Engineer: The target is the N-alpha-acetyltransferase RimI from Actinomycetota.

Target sequence: MTADTEPVTIGALTRADAQRCAELEAQLFVGDDPWPPAAFNRELASPHNHYVGARSGGTLVGYAGISRLGRTPPFEYEVHTIGVDPAYQGRGIGRRLLRELLDFARGGVVYLEVRTDNDAALALYRSVGFQRVGLRRRYYRVSGADAYTMRRDSGDPS

Starting minibinder: MDEDEFAREFQHLASRYSEVDPLDDEAAEFFLRRFLEAVAESEEQAERIREIYREVVERFRERGADPTNDEVMEEVFREYFGDELLFIPRGR

Analyst: All the complexes here are computer models, so every binding outcome is a prediction, not a measurement.

Engineer: The first trial is E71K. Binder Glu71 forms a salt bridge with target Arg138. How would binding shift?

Analyst: It would likely weaken sharply. The model no longer places the binder reliably, plausibly because lysine turns attraction to Arg138 into repulsion. The starting design stays as the template, our best so far.

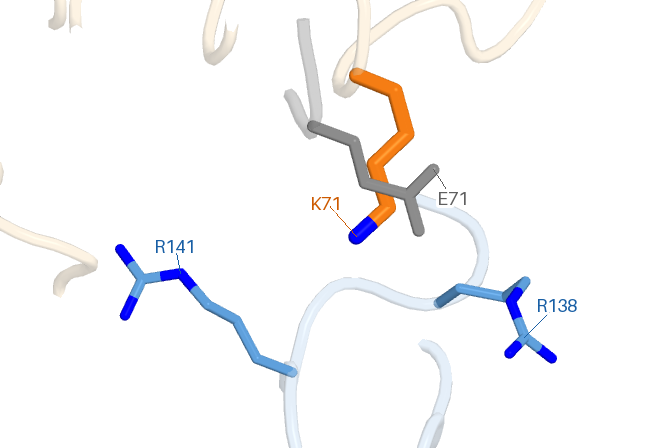
E71K near target Arg138 and Arg141, with the old side chain gray, the new one orange and target residues blue. Only one of the repeated predictions is pictured each time, with dashes for its possible hydrogen bonds; the text goes by what most predictions agree on, which may be fewer bonds.

Engineer: Binder Glu37, in helix 2, only grazes target Arg71. If the template acquires E37F, which way does binding move?

Analyst: Far downward, most likely, so the template stands. No dependable pose emerges, and that faint contact doesn't explain why.

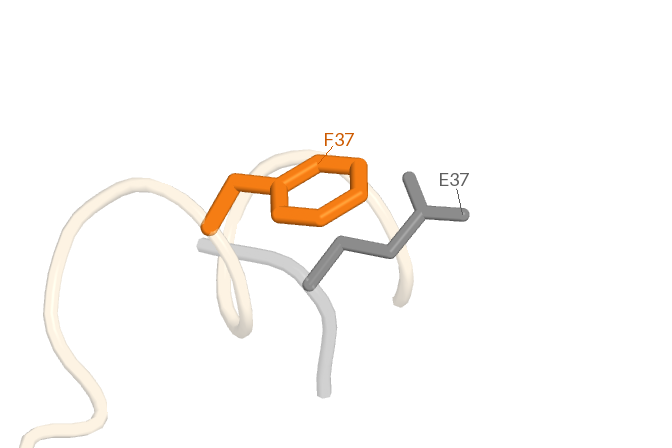
E37F, with no target residue close enough to draw.

Engineer: Binder Arg16, in helix 1, pairs with target Glu78 and Glu113, rests on Tyr111 and lies near Arg136. Any benefit from R16Y?

Analyst: None. It's a predicted liability and is dropped. The pose becomes uncertain, perhaps because neutral tyrosine cannot balance that acidic patch.

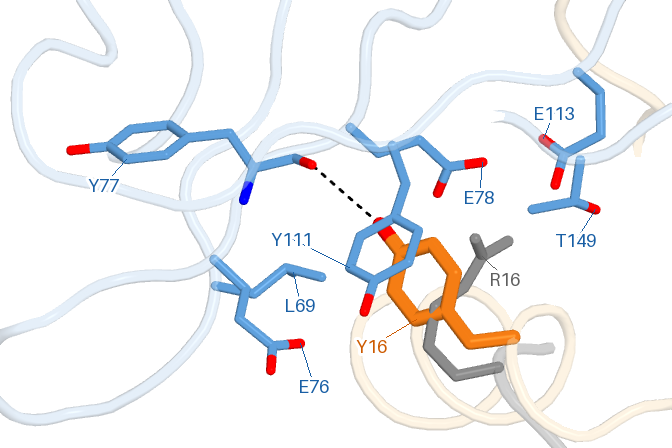
R16Y among target residues including Glu76, Glu78, Tyr111 and Glu113.

Engineer: Binder Glu41, in a loop, lies against target Arg71 in a salt bridge. Characterise the outcome of E41I.

Analyst: Improved predicted binding, making this the template. Ile41 has no lasting target contact. Binder Arg8, His12 and Arg92 gain contacts with target Ser46, Tyr111 and Tyr140 respectively, while binder Arg16 loses its salt bridges but escapes target Arg136. The glutamate may have been holding the binder in a poorer position.

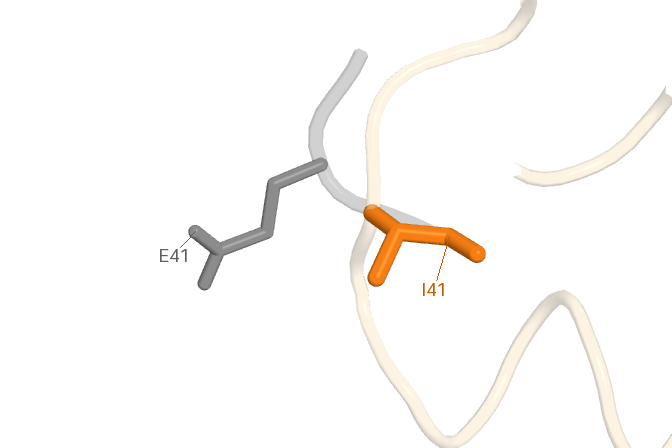
E41I, with the old binder overlaid on the new pose and no target residue close enough to draw.

Engineer: Next come M1W, D4W, S15Y and I88V together. Binder Met1 brushes target Arg71, Asp4 pairs with Arg42, Ser15 skims Glu78, Glu113 and Arg136, and Ile88 rests on Trp35. Should I expect binding to stay intact or change?

Analyst: Expect a change for the worse, so none is kept. Trp1 lies on target Arg71, Trp4 on Arg42, Tyr15 on Arg136 and Tyr139, and Val88 on Asp33 and Trp35. The added packing may not repay the lost salt bridge, but no mutation can be blamed individually.

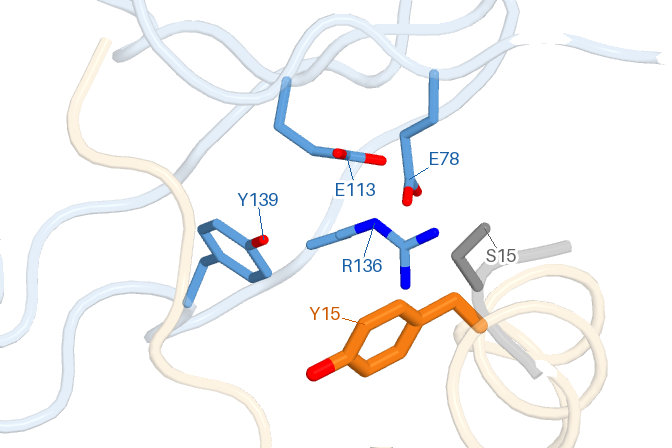
S15Y with target Glu78, Glu113, Arg136 and Tyr139.

Engineer: Binder Arg78, in helix 4, has no stable target contact. Suppose R78Y were introduced. What would happen?

Analyst: Binding would probably weaken, so arginine stays. Tyrosine makes no stable contact either, leaving the loss unexplained.

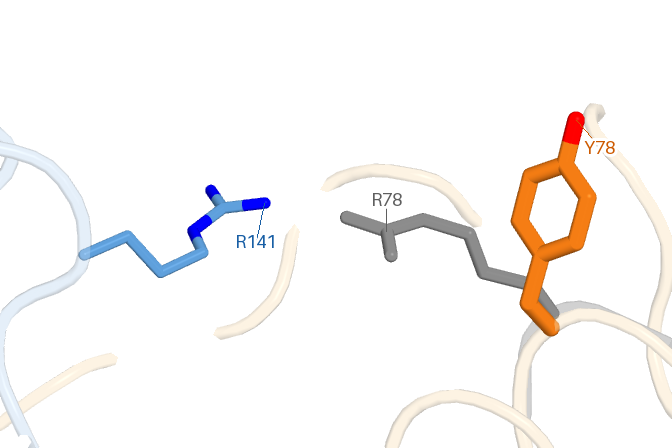
R78Y near target Arg141.

Engineer: Binder Phe87, in the tail loop, has no consistent partner on the target. How would binding shift with F87Y?

Analyst: It would probably hold about level, and the template is unchanged. Tyr87 leans on target Arg42, but binder Arg8 and Arg92 lose target Ser46 and Tyr140, which may cancel any gain.

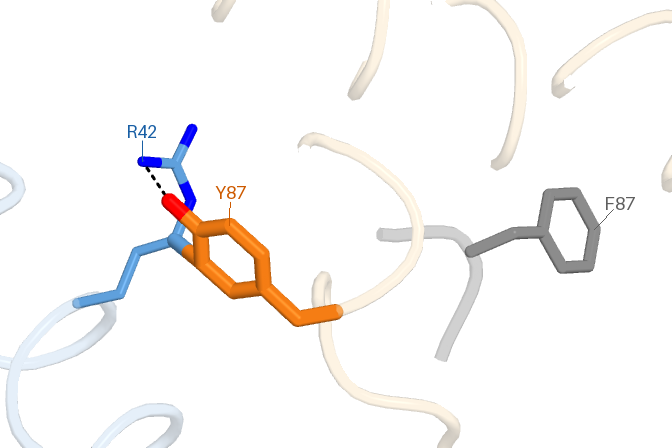
F87Y beside target Arg42, with the old binder overlaid on the new pose.

Engineer: Binder Glu9, in helix 1, touches target Leu69 and hydrogen-bonds to the Gly70 backbone. With E9Y, which way does binding move?

Analyst: Upward, most likely, and it joins the template. Tyr9 gives up the hydrogen bond but still contacts Leu69, a hydrophobic neighbor that plausibly suits a ring better than a charge. Binder His12 also reaches target Glu76, and binder Ser15 meets target Glu78 and Tyr111.

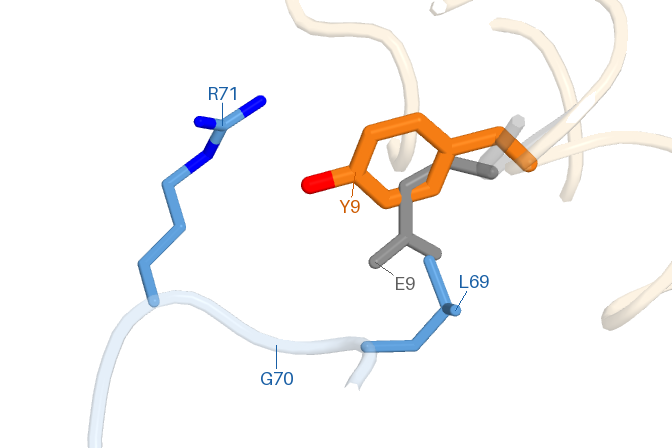
E9Y with target Leu69, Gly70 and Arg71.

Engineer: In this template, binder Phe87 sits against target Asp33, Trp35, Pro36 and Ala39. Any benefit from F87Y now?

Analyst: No real benefit or harm is predicted, so it isn't adopted. Tyr87 keeps Pro36 and Ala39, and its backbone hydrogen-bonds to target Arg42. The extra hydroxyl seems to matter little in either setting.

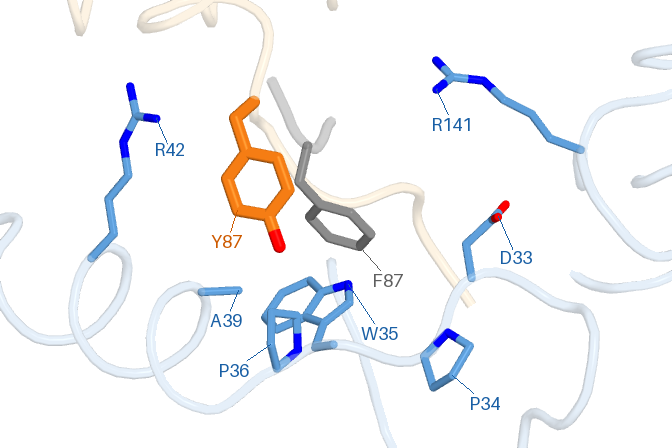
F87Y with target residues including Trp35, Pro36, Ala39 and Arg42.

Engineer: Binder Ile41 makes no persistent target contact. Characterise the outcome of the reversal, I41E.

Analyst: Severely impaired predicted binding, so isoleucine remains. The salt bridge to target Arg71 returns, but binder Arg8 loses target His48, Arg68 and Leu69, and binder Arg16 again sits near target Arg136, as well as pairing with Glu113. An attractive local pair apparently comes at a cost elsewhere.

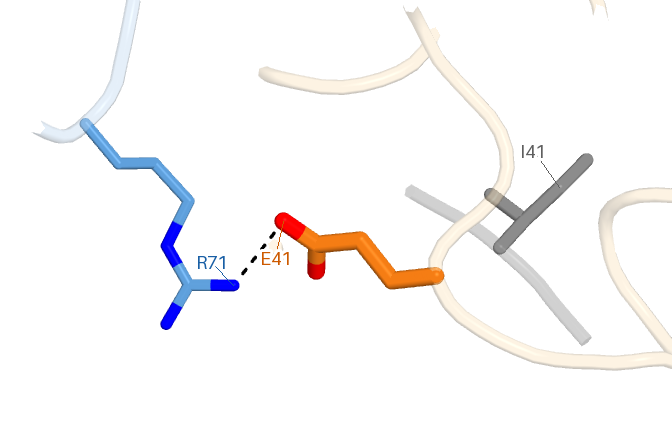
I41E beside target Arg71, with the old binder overlaid on the new pose.

Engineer: Binder Phe60, in helix 3, doesn't reliably touch the target. Should F60Y leave binding intact or change it?

Analyst: It should leave it roughly intact, and the template stays. Tyr60 doesn't engage the target either, which probably explains the indifference, although contacts along helix 1 shuffle.

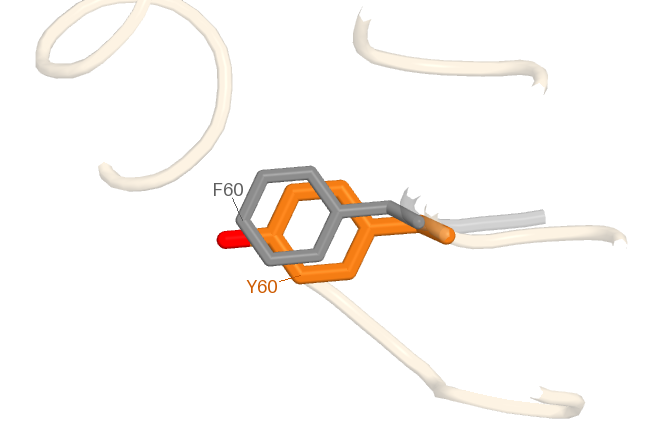
F60Y, with no target residue close enough to draw.

Engineer: Binder Ala38 bonds through its backbone to target Arg71, which Ala40 grazes. Binder Phe87 covers target Asp33, Trp35, Pro36 and Ala39. Binder Arg90 contacts target Asp33, Trp35, Tyr139 and Tyr140, close to Arg141. Suppose A38E, A40G, F87M and R90N were introduced together. What would happen?

Analyst: Binding would likely improve, and the whole set enters the template. Glu38 loses steady contact, while Gly40 still grazes Arg71. Met87 and Asn90 both settle against target His80, their backbones hydrogen-bonding to Arg141 and Tyr139 respectively. Reseating the tail and removing a positive charge near Arg141 may help, but the credit can't be divided.

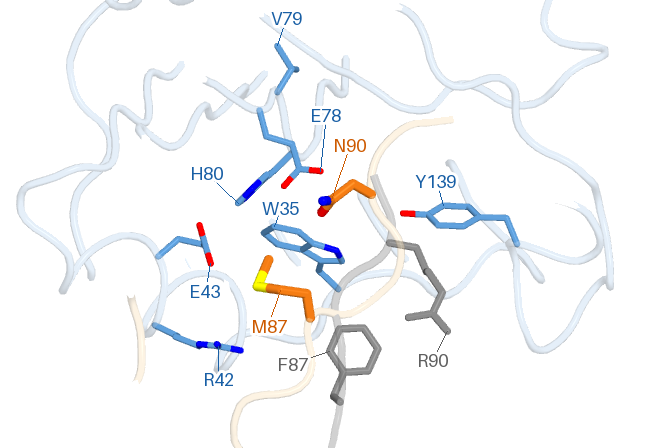
R90N and F87M with target residues including Trp35, His80 and Tyr139.

Engineer: Binder Ile41 still has no firm target contact. How would binding shift with I41E in this template?

Analyst: It would likely weaken greatly, so Ile41 stays. This time the model finds no trustworthy pose. The preference for isoleucine thus persists across templates, presumably through an indirect effect on the binder's shape or placement.

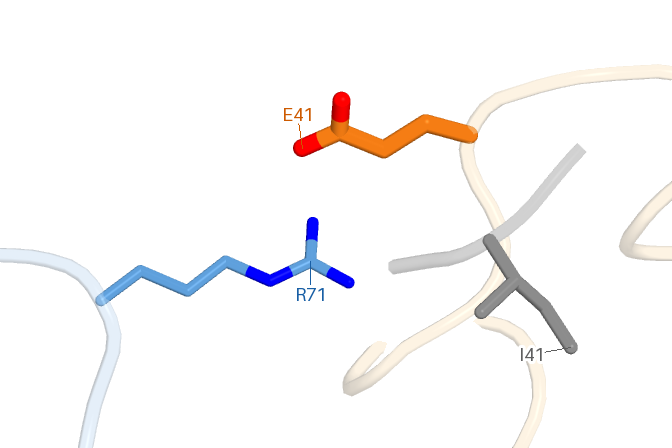
I41E near target Arg71, with the variant overlaid on the earlier design's pose.

Engineer: Binder Gln11, in helix 1, makes no regular target contact. If the template acquires Q11Y, where does binding go?

Analyst: Steeply downward, most likely, and the mutation is discarded. The binder's placement becomes unreliable. A bulky ring might crowd the interface, though the contacts don't establish that.

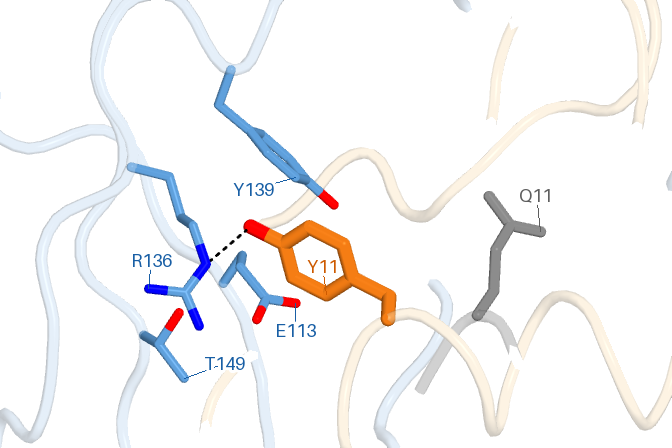
Q11Y near target Glu113, Arg136, Tyr139 and Thr149.

Engineer: Binder Asp4 pairs with target Arg42, and Glu19 rests on Leu135. Binder Ile88 lies on target Asp33, Trp35 and Pro36, and Pro89 contacts Asp33, Trp35, Tyr139, Tyr140 and Arg141. Any benefit from combining D4E, E19D, I88F and P89F?

Analyst: None. The set is a predicted liability and is left out. Glu4 keeps the salt bridge but approaches target Glu43, and Asp19 scarcely reaches Leu135. Phe88 has only a backbone bond to Trp35, while Phe89 takes over the His80 and Tyr139 contacts from binder Asn90. That suggests the tail slips out of register, though no single cause is isolated.

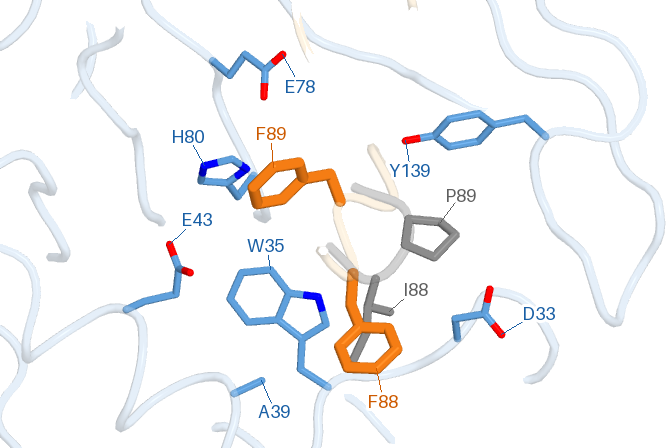
P89F and I88F with target residues including Asp33, Trp35, His80 and Tyr139.

Engineer: Binder Tyr9 covers target Leu69 and Gly70, Glu74 pairs with Arg141, and Ile88 lies on Asp33, Trp35 and Pro36. Binder Arg92 pairs with target Glu25 and contacts Phe29, Asp32, Asp33, Asn118 and Tyr140. Characterise the outcome of Y9M, E74Q, I88A and R92N together.

Analyst: Heavily impaired predicted binding, so the template stands. Met9 retains only Leu69, Gln74 hardly reaches Arg141, and Ala88 retains only Trp35. Asn92 moves to target Glu113, Val114 and Tyr125. Lost salt bridges and thinner packing plausibly both contribute, in unknown shares.

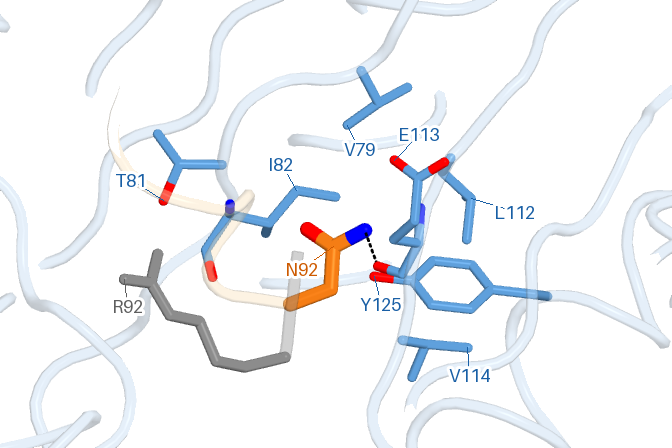
R92N with target residues including Glu113, Val114 and Tyr125.

Engineer: Which design is best overall?

Analyst: The one carrying E9Y, A38E, A40G, E41I, F87M and R90N. Its modelled interface is confident, and it is predicted to bind far better than the start.

Final sequence: MDEDEFARYFQHLASRYSEVDPLDDEAAEFFLRRFLEEVGISEEQAERIREIYREVVERFRERGADPTNDEVMEEVFREYFGDELLMIPNGR

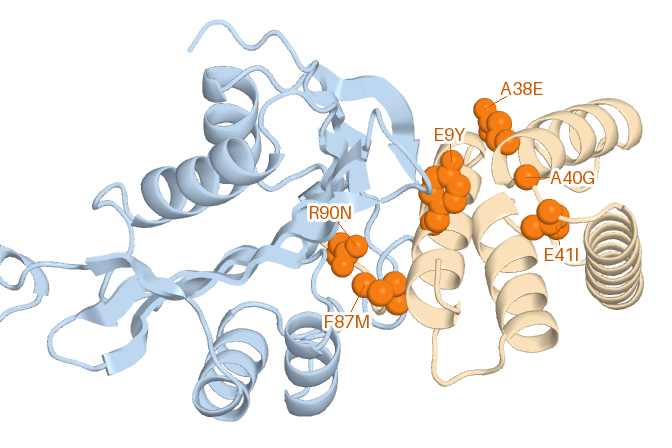
The whole final complex, with the target pale blue, the binder pale orange and side chains that differ from the start as orange spheres.

Engineer: What does this target want from a binder?

Analyst: The predictions favor acidic binder residues at 70, 71 and 74, facing target Arg136, Arg138 and Arg141, with the clearest evidence at Glu71. On helix 1, they favor tyrosine at 9 against target Leu69 and Gly70, and arginine at 16, which ends up paired with target Glu76. Binder Asp4 and Arg8 complement target Arg42 and Glu43.

In the tail, binder Met87 and Asn90 lie against target His80, Ile88 and Pro89 sit by target Trp35, and Arg92 reaches target Glu25. Those choices rest on grouped mutations, so they are individually less certain.

The predictions argue against lysine at binder position 71, phenylalanine at 37, and tyrosine at 11, 16 or 78. At 41, they consistently favor isoleucine over glutamate, even though glutamate can form a salt bridge with the target.